Biochemist: The site on this bacterial DUF4389 domain-containing protein is mostly aliphatic and aromatic, with few polar groups to steer a partner. How does a 76-residue minibinder find a specific fit on so oily a surface?

The target is: MDGPDNTRDGFKASRSQIGIRLLYTLFYLLVFELLKTTVQLCTLFQYGHLLIVRGANDPVRNFSNRVIAYAYQVMRFITLNGNERPFPFTDLPPELEPPAARVHFD

The starting binder is: HFKDEVKAVLEEMKEGLFKIFGVLKGFLLDLLKQFKEKYPDLKDIIEFLEEVVEEVIEEMEEYVEEAVEELKEAIN

This is the structural model for those sequences.
């Protein structure tokens, strides 16, 4: 219950807690770079798949949809908009939205 | 005290990153397995890609292990 207002408690205790959160934030900045690269690779793969087969790859679509949800959670943590440490320190989040039922090219 | 806490956090982060690599590896190998069954003419190429996935993940884990050890040394 104590300690929601770190500016009142003094700089030494508050700075140590900030430092530990910064350490996790640096970790999640690395994770975010991996997620960004993953999204880019999924995108390139999907358009290659589309051009060759003229259809999207559903396993990659479903995986990338879950990557989106995880990346959202990571971004909220690193920007101080969420306090719960994302996977692997908690479970992977549910999808934010289901994949679109159909992909349109009109 | 703080140095020991930081080192413990670094170990947790390393183990966490290995879990993330495990999820990625599992997905990639499962996708390649599905393609191998659907396109048997590409079996040799797909099996090579499976090997590449295993090697890349192992190299990433090794790199992470070395980086964590360097950070622990810098804290001392």
């Amino acid at each position: 219950m104590d300690g929601p207002d770190n500016t009142r408690d003094g700089f030494k205790a508050s700075r140590s807690q900030i430092g530990i959160r910064l350490l996790y934030t640096l970790f999640y900045l690395l994770v975010f770079e991996l997620l960004k690269t993953t999204v880019q690779l999924c995108t390139l793969f999907q358009y290659g798949h589309l051009l060759i087969v003229r259809g999207a790859n559903d396993p990659v679509r479903n995986f990338s949809n879950r990557v989106i949800a995880y990346a959202y959670q990571v971004m909220r943590f690193i920007t101080l908009n969420g306090n719960e440490r994302p996977f692997p320190f908690t479970d992977l989040p549910p999808e934010l939205e289901p994949p679109a039922a159909r992909v349109h090219f009109d | 005290h703080f140095k020991d806490e930081v080192k413990a956090v670094l170990e947790e982060m390393k183990e966490g990153l290995f879990k993330i690599f495990g999820v990625l590896k599992g997905f990639l190998l499962d996708l390649l397995k599905q393609f191998k069954e659907k396109y048997p003419d590409l079996k040799d190429i797909i099996e090579f890609l499976e090997e590449v996935v295993e090697e890349v993940i192992e190299e990433m884990e090794e790199y992470v292990e070395e980086a964590v050890e360097e950070l622990k040394e810098a804290i001392n």

Structural biologist: We can follow that swap by swap, comparing each step with the baseline, the best design so far. All structures and binding outcomes here are computed, not measured.

Biochemist: Start with E5D and M13K, in the binder's first helix. Glu5 touches target Ile20, and Met13 lies against target Leu23, Tyr24 and Phe27.

Structural biologist: The pair is predicted to bind far worse, and no reliable pose emerges. Burying lysine's charge among those side chains is a likely cost, though this step doesn't separate the swaps.

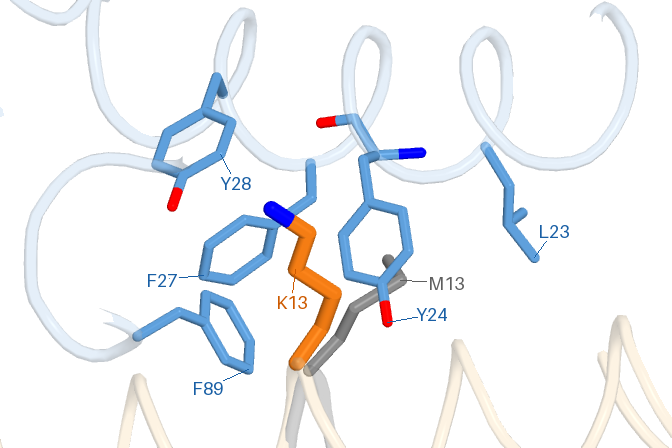
M13K overlaid on the earlier pose near target Leu23, Tyr24 and Phe27, with the old side chain gray, the new orange and target residues blue. Only one of the repeated predictions is pictured each time, with dashes for its possible hydrogen bonds; the discussion ignores those that don't recur across predictions.

Biochemist: What about I20V with F21R? Binder Ile20 meets target Val31, Phe87 and Pro88, while Phe21 grazes target Leu34.

Structural biologist: Predicted affinity is much lower, and the binder's placement is uncertain. Valine may leave a gap, arginine may bring charge too near an oily patch, or both.

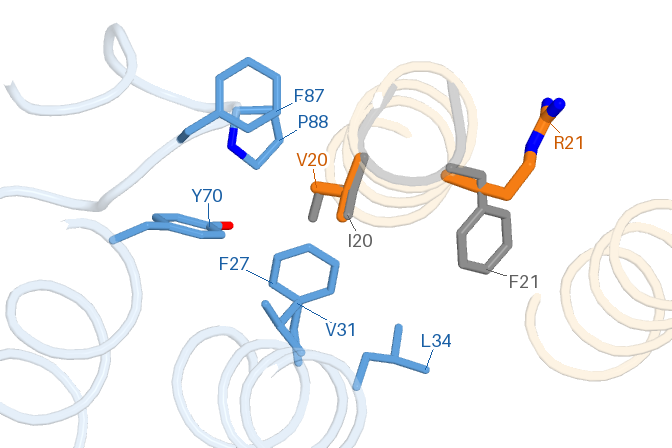
I20V and F21R with target Val31, Leu34, Phe87 and Pro88.

Biochemist: And Q34L? Binder Gln34 only brushes target Pro59.

Structural biologist: Predicted binding is unchanged, so glutamine stays. Leucine also just brushes that proline, probably too lightly for its hydrophobicity to matter.

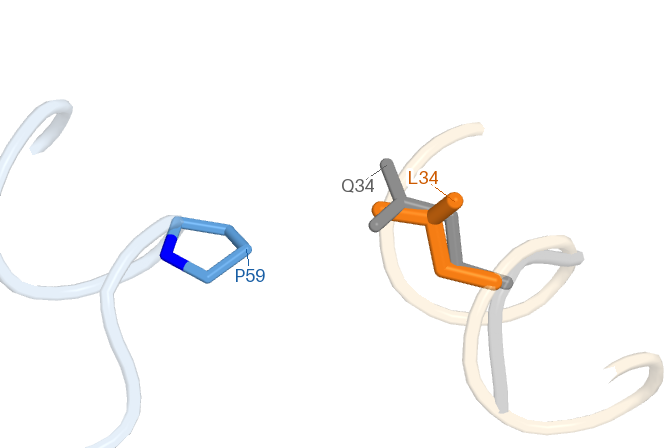
Q34L beside target Pro59.

Biochemist: Binder Leu10 has no consistent target contact. What does L10F do?

Structural biologist: It leaves predicted affinity about the same and isn't kept. The ring skims target Leu23 while binder Met13 loses its contact with target Tyr24, perhaps an even trade.

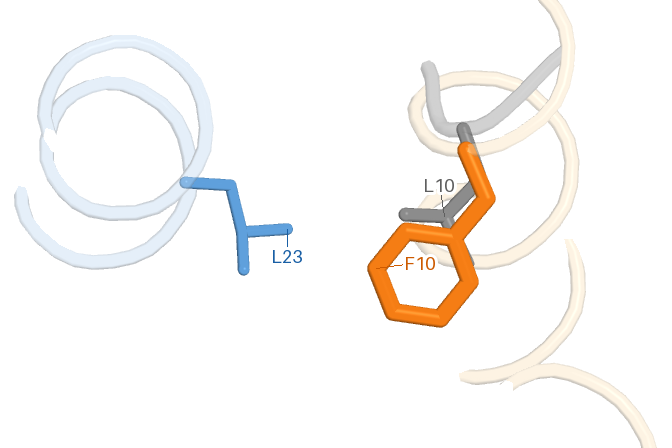
L10F beside target Leu23.

Biochemist: E12W replaces a glutamate that hydrogen-bonds to target Tyr24 and rests against target Phe89.

Structural biologist: That is predicted to weaken binding, leaving no well-defined pose. Tryptophan can't accept a hydrogen bond as a carboxylate does, and its bulk may not fit.

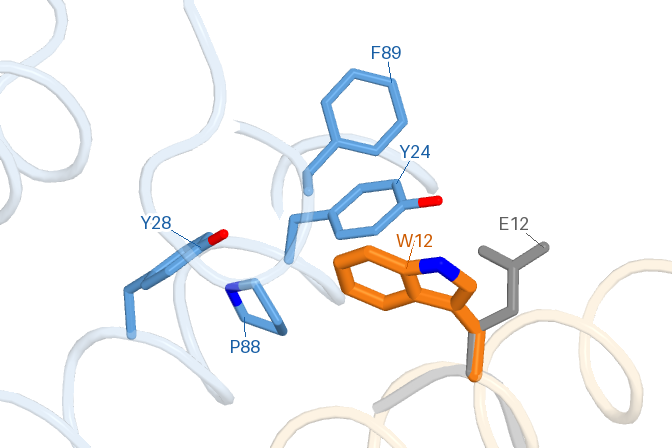
E12W with target Tyr24 and Phe89.

Biochemist: Farther along, binder Leu31 sits on target Pro59 and Val60. How does L31H fare?

Structural biologist: Predicted binding is reduced. The new contacts can't be placed reliably, but a polar imidazole plausibly suits those nonpolar partners less than leucine does.

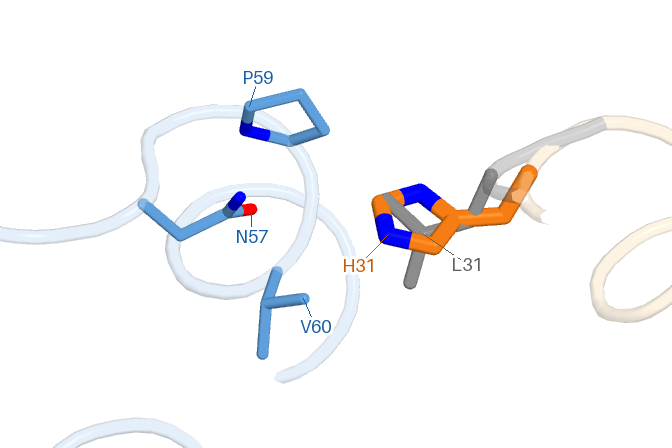
L31H near target Pro59 and Val60.

Biochemist: L10E returns to the binder leucine without a steady target partner.

Structural biologist: This variant is predicted to bind worse, with no dependable pose. Lost contacts don't explain it. Since phenylalanine is tolerated, the position may need a nonpolar residue to support the binder's own fold.

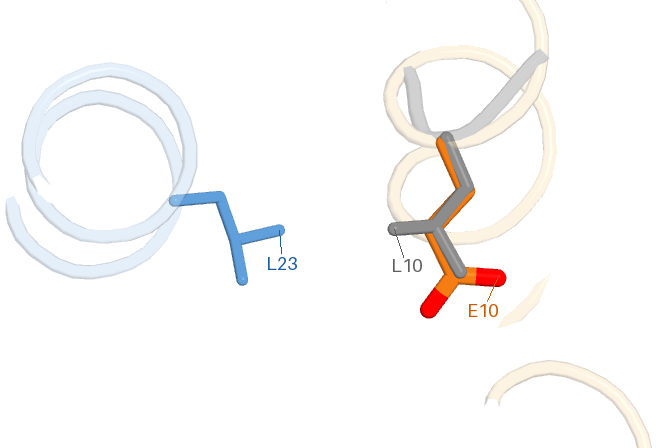
L10E beside target Leu23.

Biochemist: And F35K, where binder Phe35 leans on target Phe45?

Structural biologist: Predicted affinity is lower, and the arrangement becomes uncertain. Lysine presumably can't replace the packing between two aromatic rings. The starting design is still the baseline.

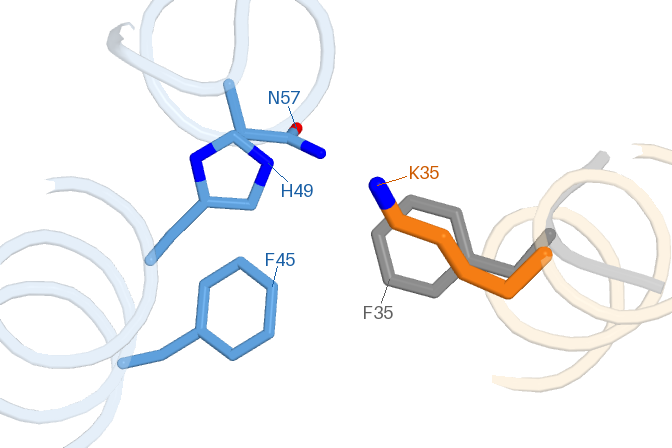
F35K near target Phe45 and His49.

Biochemist: M13L changes the methionine lying against target Leu23, Tyr24 and Phe27.

Structural biologist: It is predicted to bind better and becomes the baseline. Leu13 keeps target Tyr24 and Phe27 and trades Leu23 for Phe89. Leucine is nonpolar but less flexible than methionine, and its shape may suit this aromatic cluster.

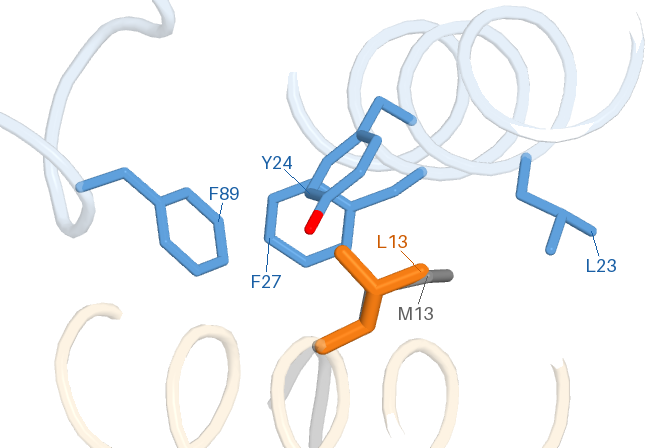
M13L among target Leu23, Tyr24, Phe27 and Phe89.

Biochemist: What about E5D alone, shortening the glutamate that touches target Ile20?

Structural biologist: Predicted binding is essentially unchanged, and Glu5 stays. Aspartate loses that contact, while binder Phe27 picks up target Pro59. This suggests that M13K drove the earlier pair's loss, although the baseline now differs.

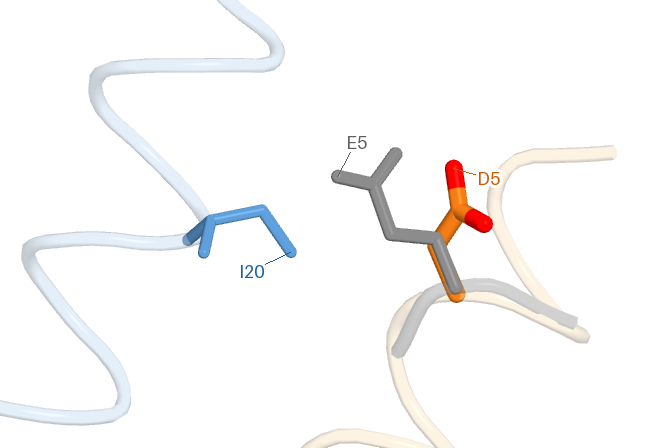
E5D beside target Ile20.

Biochemist: L13I substitutes an isomer for the leucine contacting target Tyr24, Phe27 and Phe89.

Structural biologist: The swap is predicted to weaken binding. Ile13 retains only target Phe27, although binder Glu12 gains contact with target Phe89. Branching nearer the backbone probably keeps isoleucine from reaching across the cluster.

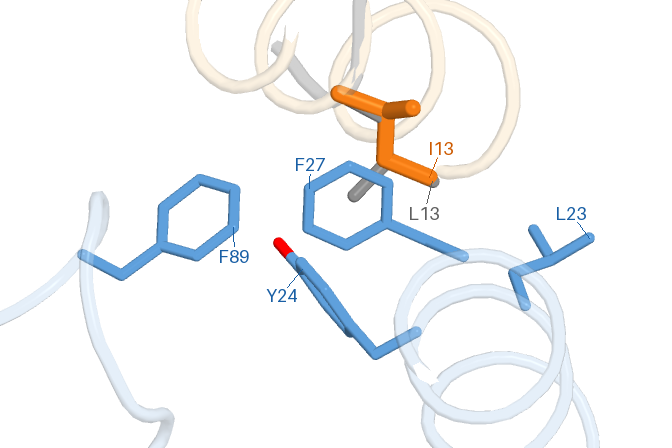
L13I among target Tyr24, Phe27 and Phe89.

Biochemist: Binder Gly16 makes only glancing contact with target Phe27 and Pro88. What happens with G16A?

Structural biologist: Predicted binding is greatly improved, and Ala16 joins Leu13 in the baseline. It nestles against target Phe27, Pro88 and Phe89. Binder Glu12 also gains target Phe89, and binder Phe27 gains target Pro59. The methyl likely fills a small hollow, and alanine favors a helix more than glycine does.

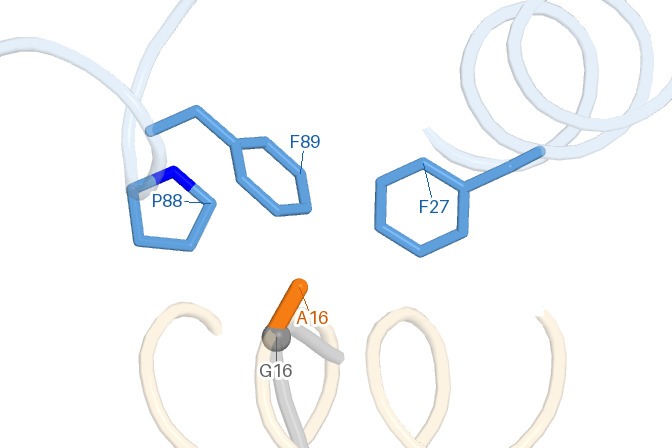
G16A with target Phe27, Pro88 and Phe89.

Biochemist: In this baseline, binder Leu31 rests on target Val60. What of L31R?

Structural biologist: It is predicted to bind far worse. Arg31 contacts target Pro59 instead, and binder Phe27 loses its hold on that proline. As with histidine, a polar group seems ill suited to this patch.

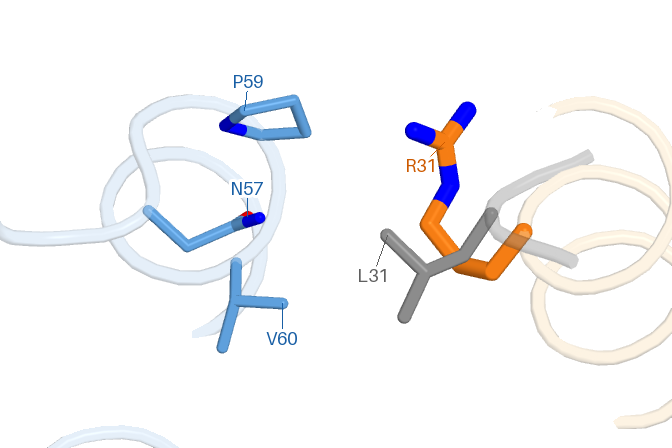
L31R near target Pro59 and Val60.

Biochemist: V6I and V9T come together. Binder Val6 touches target Leu23, and Val9 touches target Ile20, Leu23 and Tyr24.

Structural biologist: Predicted affinity is lower. Ile6 only grazes target Ile20 and Leu23, while Thr9 keeps target Leu23 and Tyr24 but loses Ile20. Either the extra bulk or the hydroxyl in oily surroundings could be responsible.

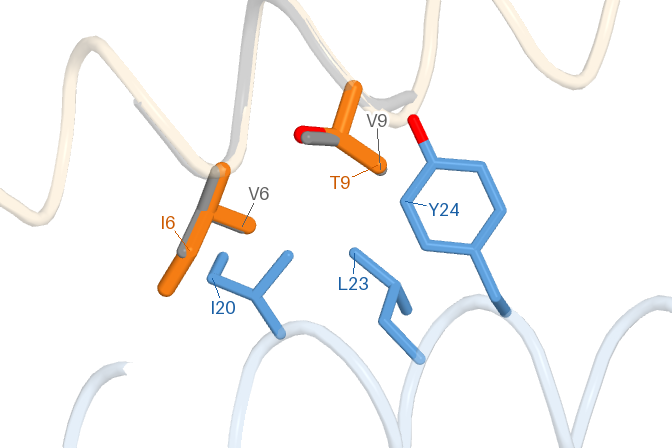
V6I and V9T with target Ile20, Leu23 and Tyr24.

Biochemist: V56R is in the binder's second helix, where the valine makes no lasting target contact.

Structural biologist: Predicted binding is reduced. Arginine makes none either, so the interface offers no explanation. It might disturb packing between the binder's helices.

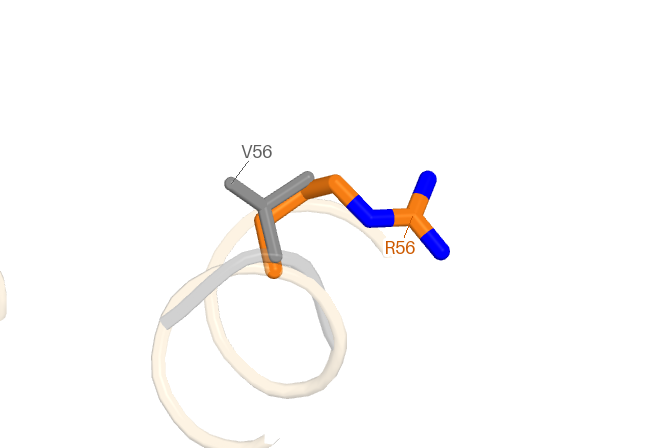
V56R, with no target residue close enough to draw.

Biochemist: How about L29E with L31F? Binder Leu29 has no regular target partner, and Leu31 sits on target Val60.

Structural biologist: Together they are predicted to strengthen binding, and both enter the baseline. Phe31 keeps target Val60 and reaches target Phe45, while Glu29 stays off the interface. Added aromatic packing is a plausible reason, but neither swap is tested alone.

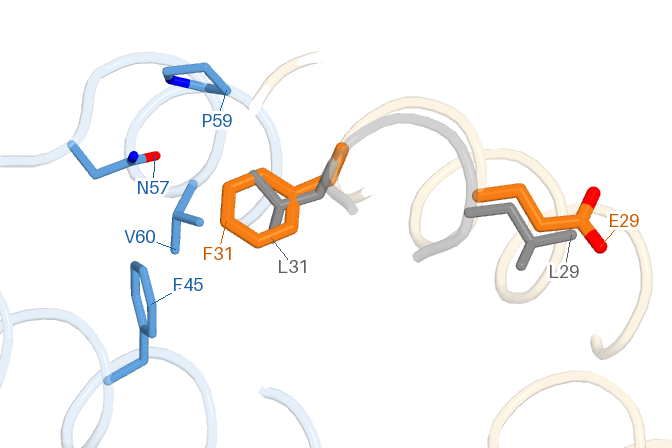
L29E and L31F, with target Phe45, Pro59 and Val60.

Biochemist: Take F27Y with V53A. Binder Phe27 lies against target Pro59, Val60 and Phe63, while binder Val53 has no stable target contact.

Structural biologist: The pair is predicted to bind worse. Tyr27 holds only target Phe63. Its hydroxyl may shift the ring, or the smaller Ala53 may loosen the binder's core.

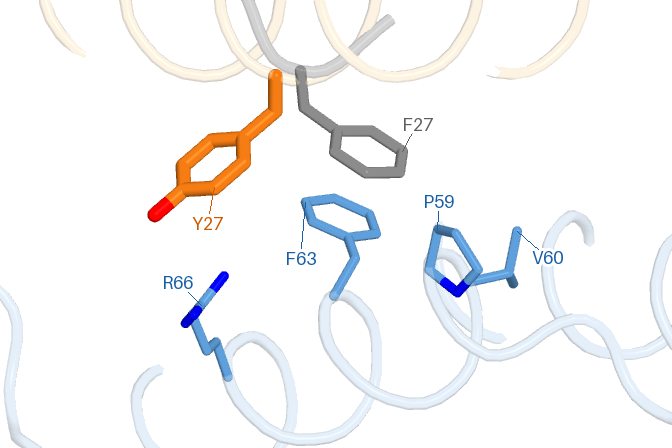
F27Y near target Pro59, Val60 and Phe63.

Biochemist: And A74L, at a second-helix alanine that doesn't steadily touch the target?

Structural biologist: Predicted affinity is about the same, so alanine stays. Leucine also remains off the interface, and binder Phe27 loses contact with target Pro59 at no evident cost.

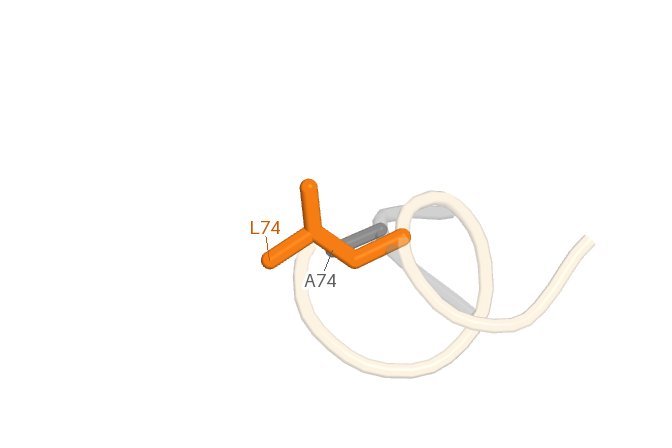
A74L, with no target residue near enough to show.

Biochemist: Which design comes out best overall?

Structural biologist: The one carrying M13L, G16A, L29E and L31F. It is predicted to bind far better than the start, with a confidently modelled interface.

Its sequence is: HFKDEVKAVLEELKEALFKIFGVLKGFLEDFLKQFKEKYPDLKDIIEFLEEVVEEVIEEMEEYVEEAVEELKEAIN

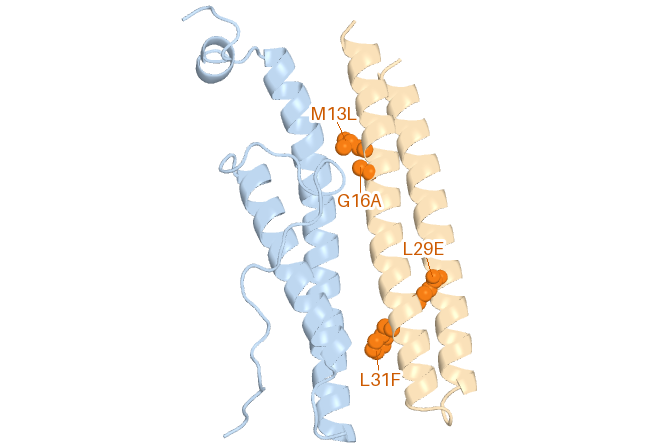
The final complex, with the target pale blue, the binder pale orange and side chains that differ from the start as orange spheres.

Biochemist: So what does this target want from a binder?

Structural biologist: The predictions favor a long helix with a closely fitted nonpolar face. At one end, binder Phe2, Val6 and Val9 cover the target patch around Ile20 and Leu23. In the middle, leucine at 13 and a small alanine at 16 fit against target Phe27 and Phe89, while binder Glu12 hydrogen-bonds to target Tyr24. Binder Ile20 and Val23 continue onto target Phe87. At the far end, phenylalanines at 27, 31 and 35 together cover target Phe45, Pro59, Val60 and Phe63.

They disfavor charged or polar replacements at binder positions 31 and 35, and probably 13, as well as isoleucine at 13 and tryptophan at 12. Charge at 10 or 56 also looks costly, even without steady target contact. Extra hydrophobicity at 34 or 74 brings no predicted gain, so nonpolar bulk seems useful where its shape matches the target's surface.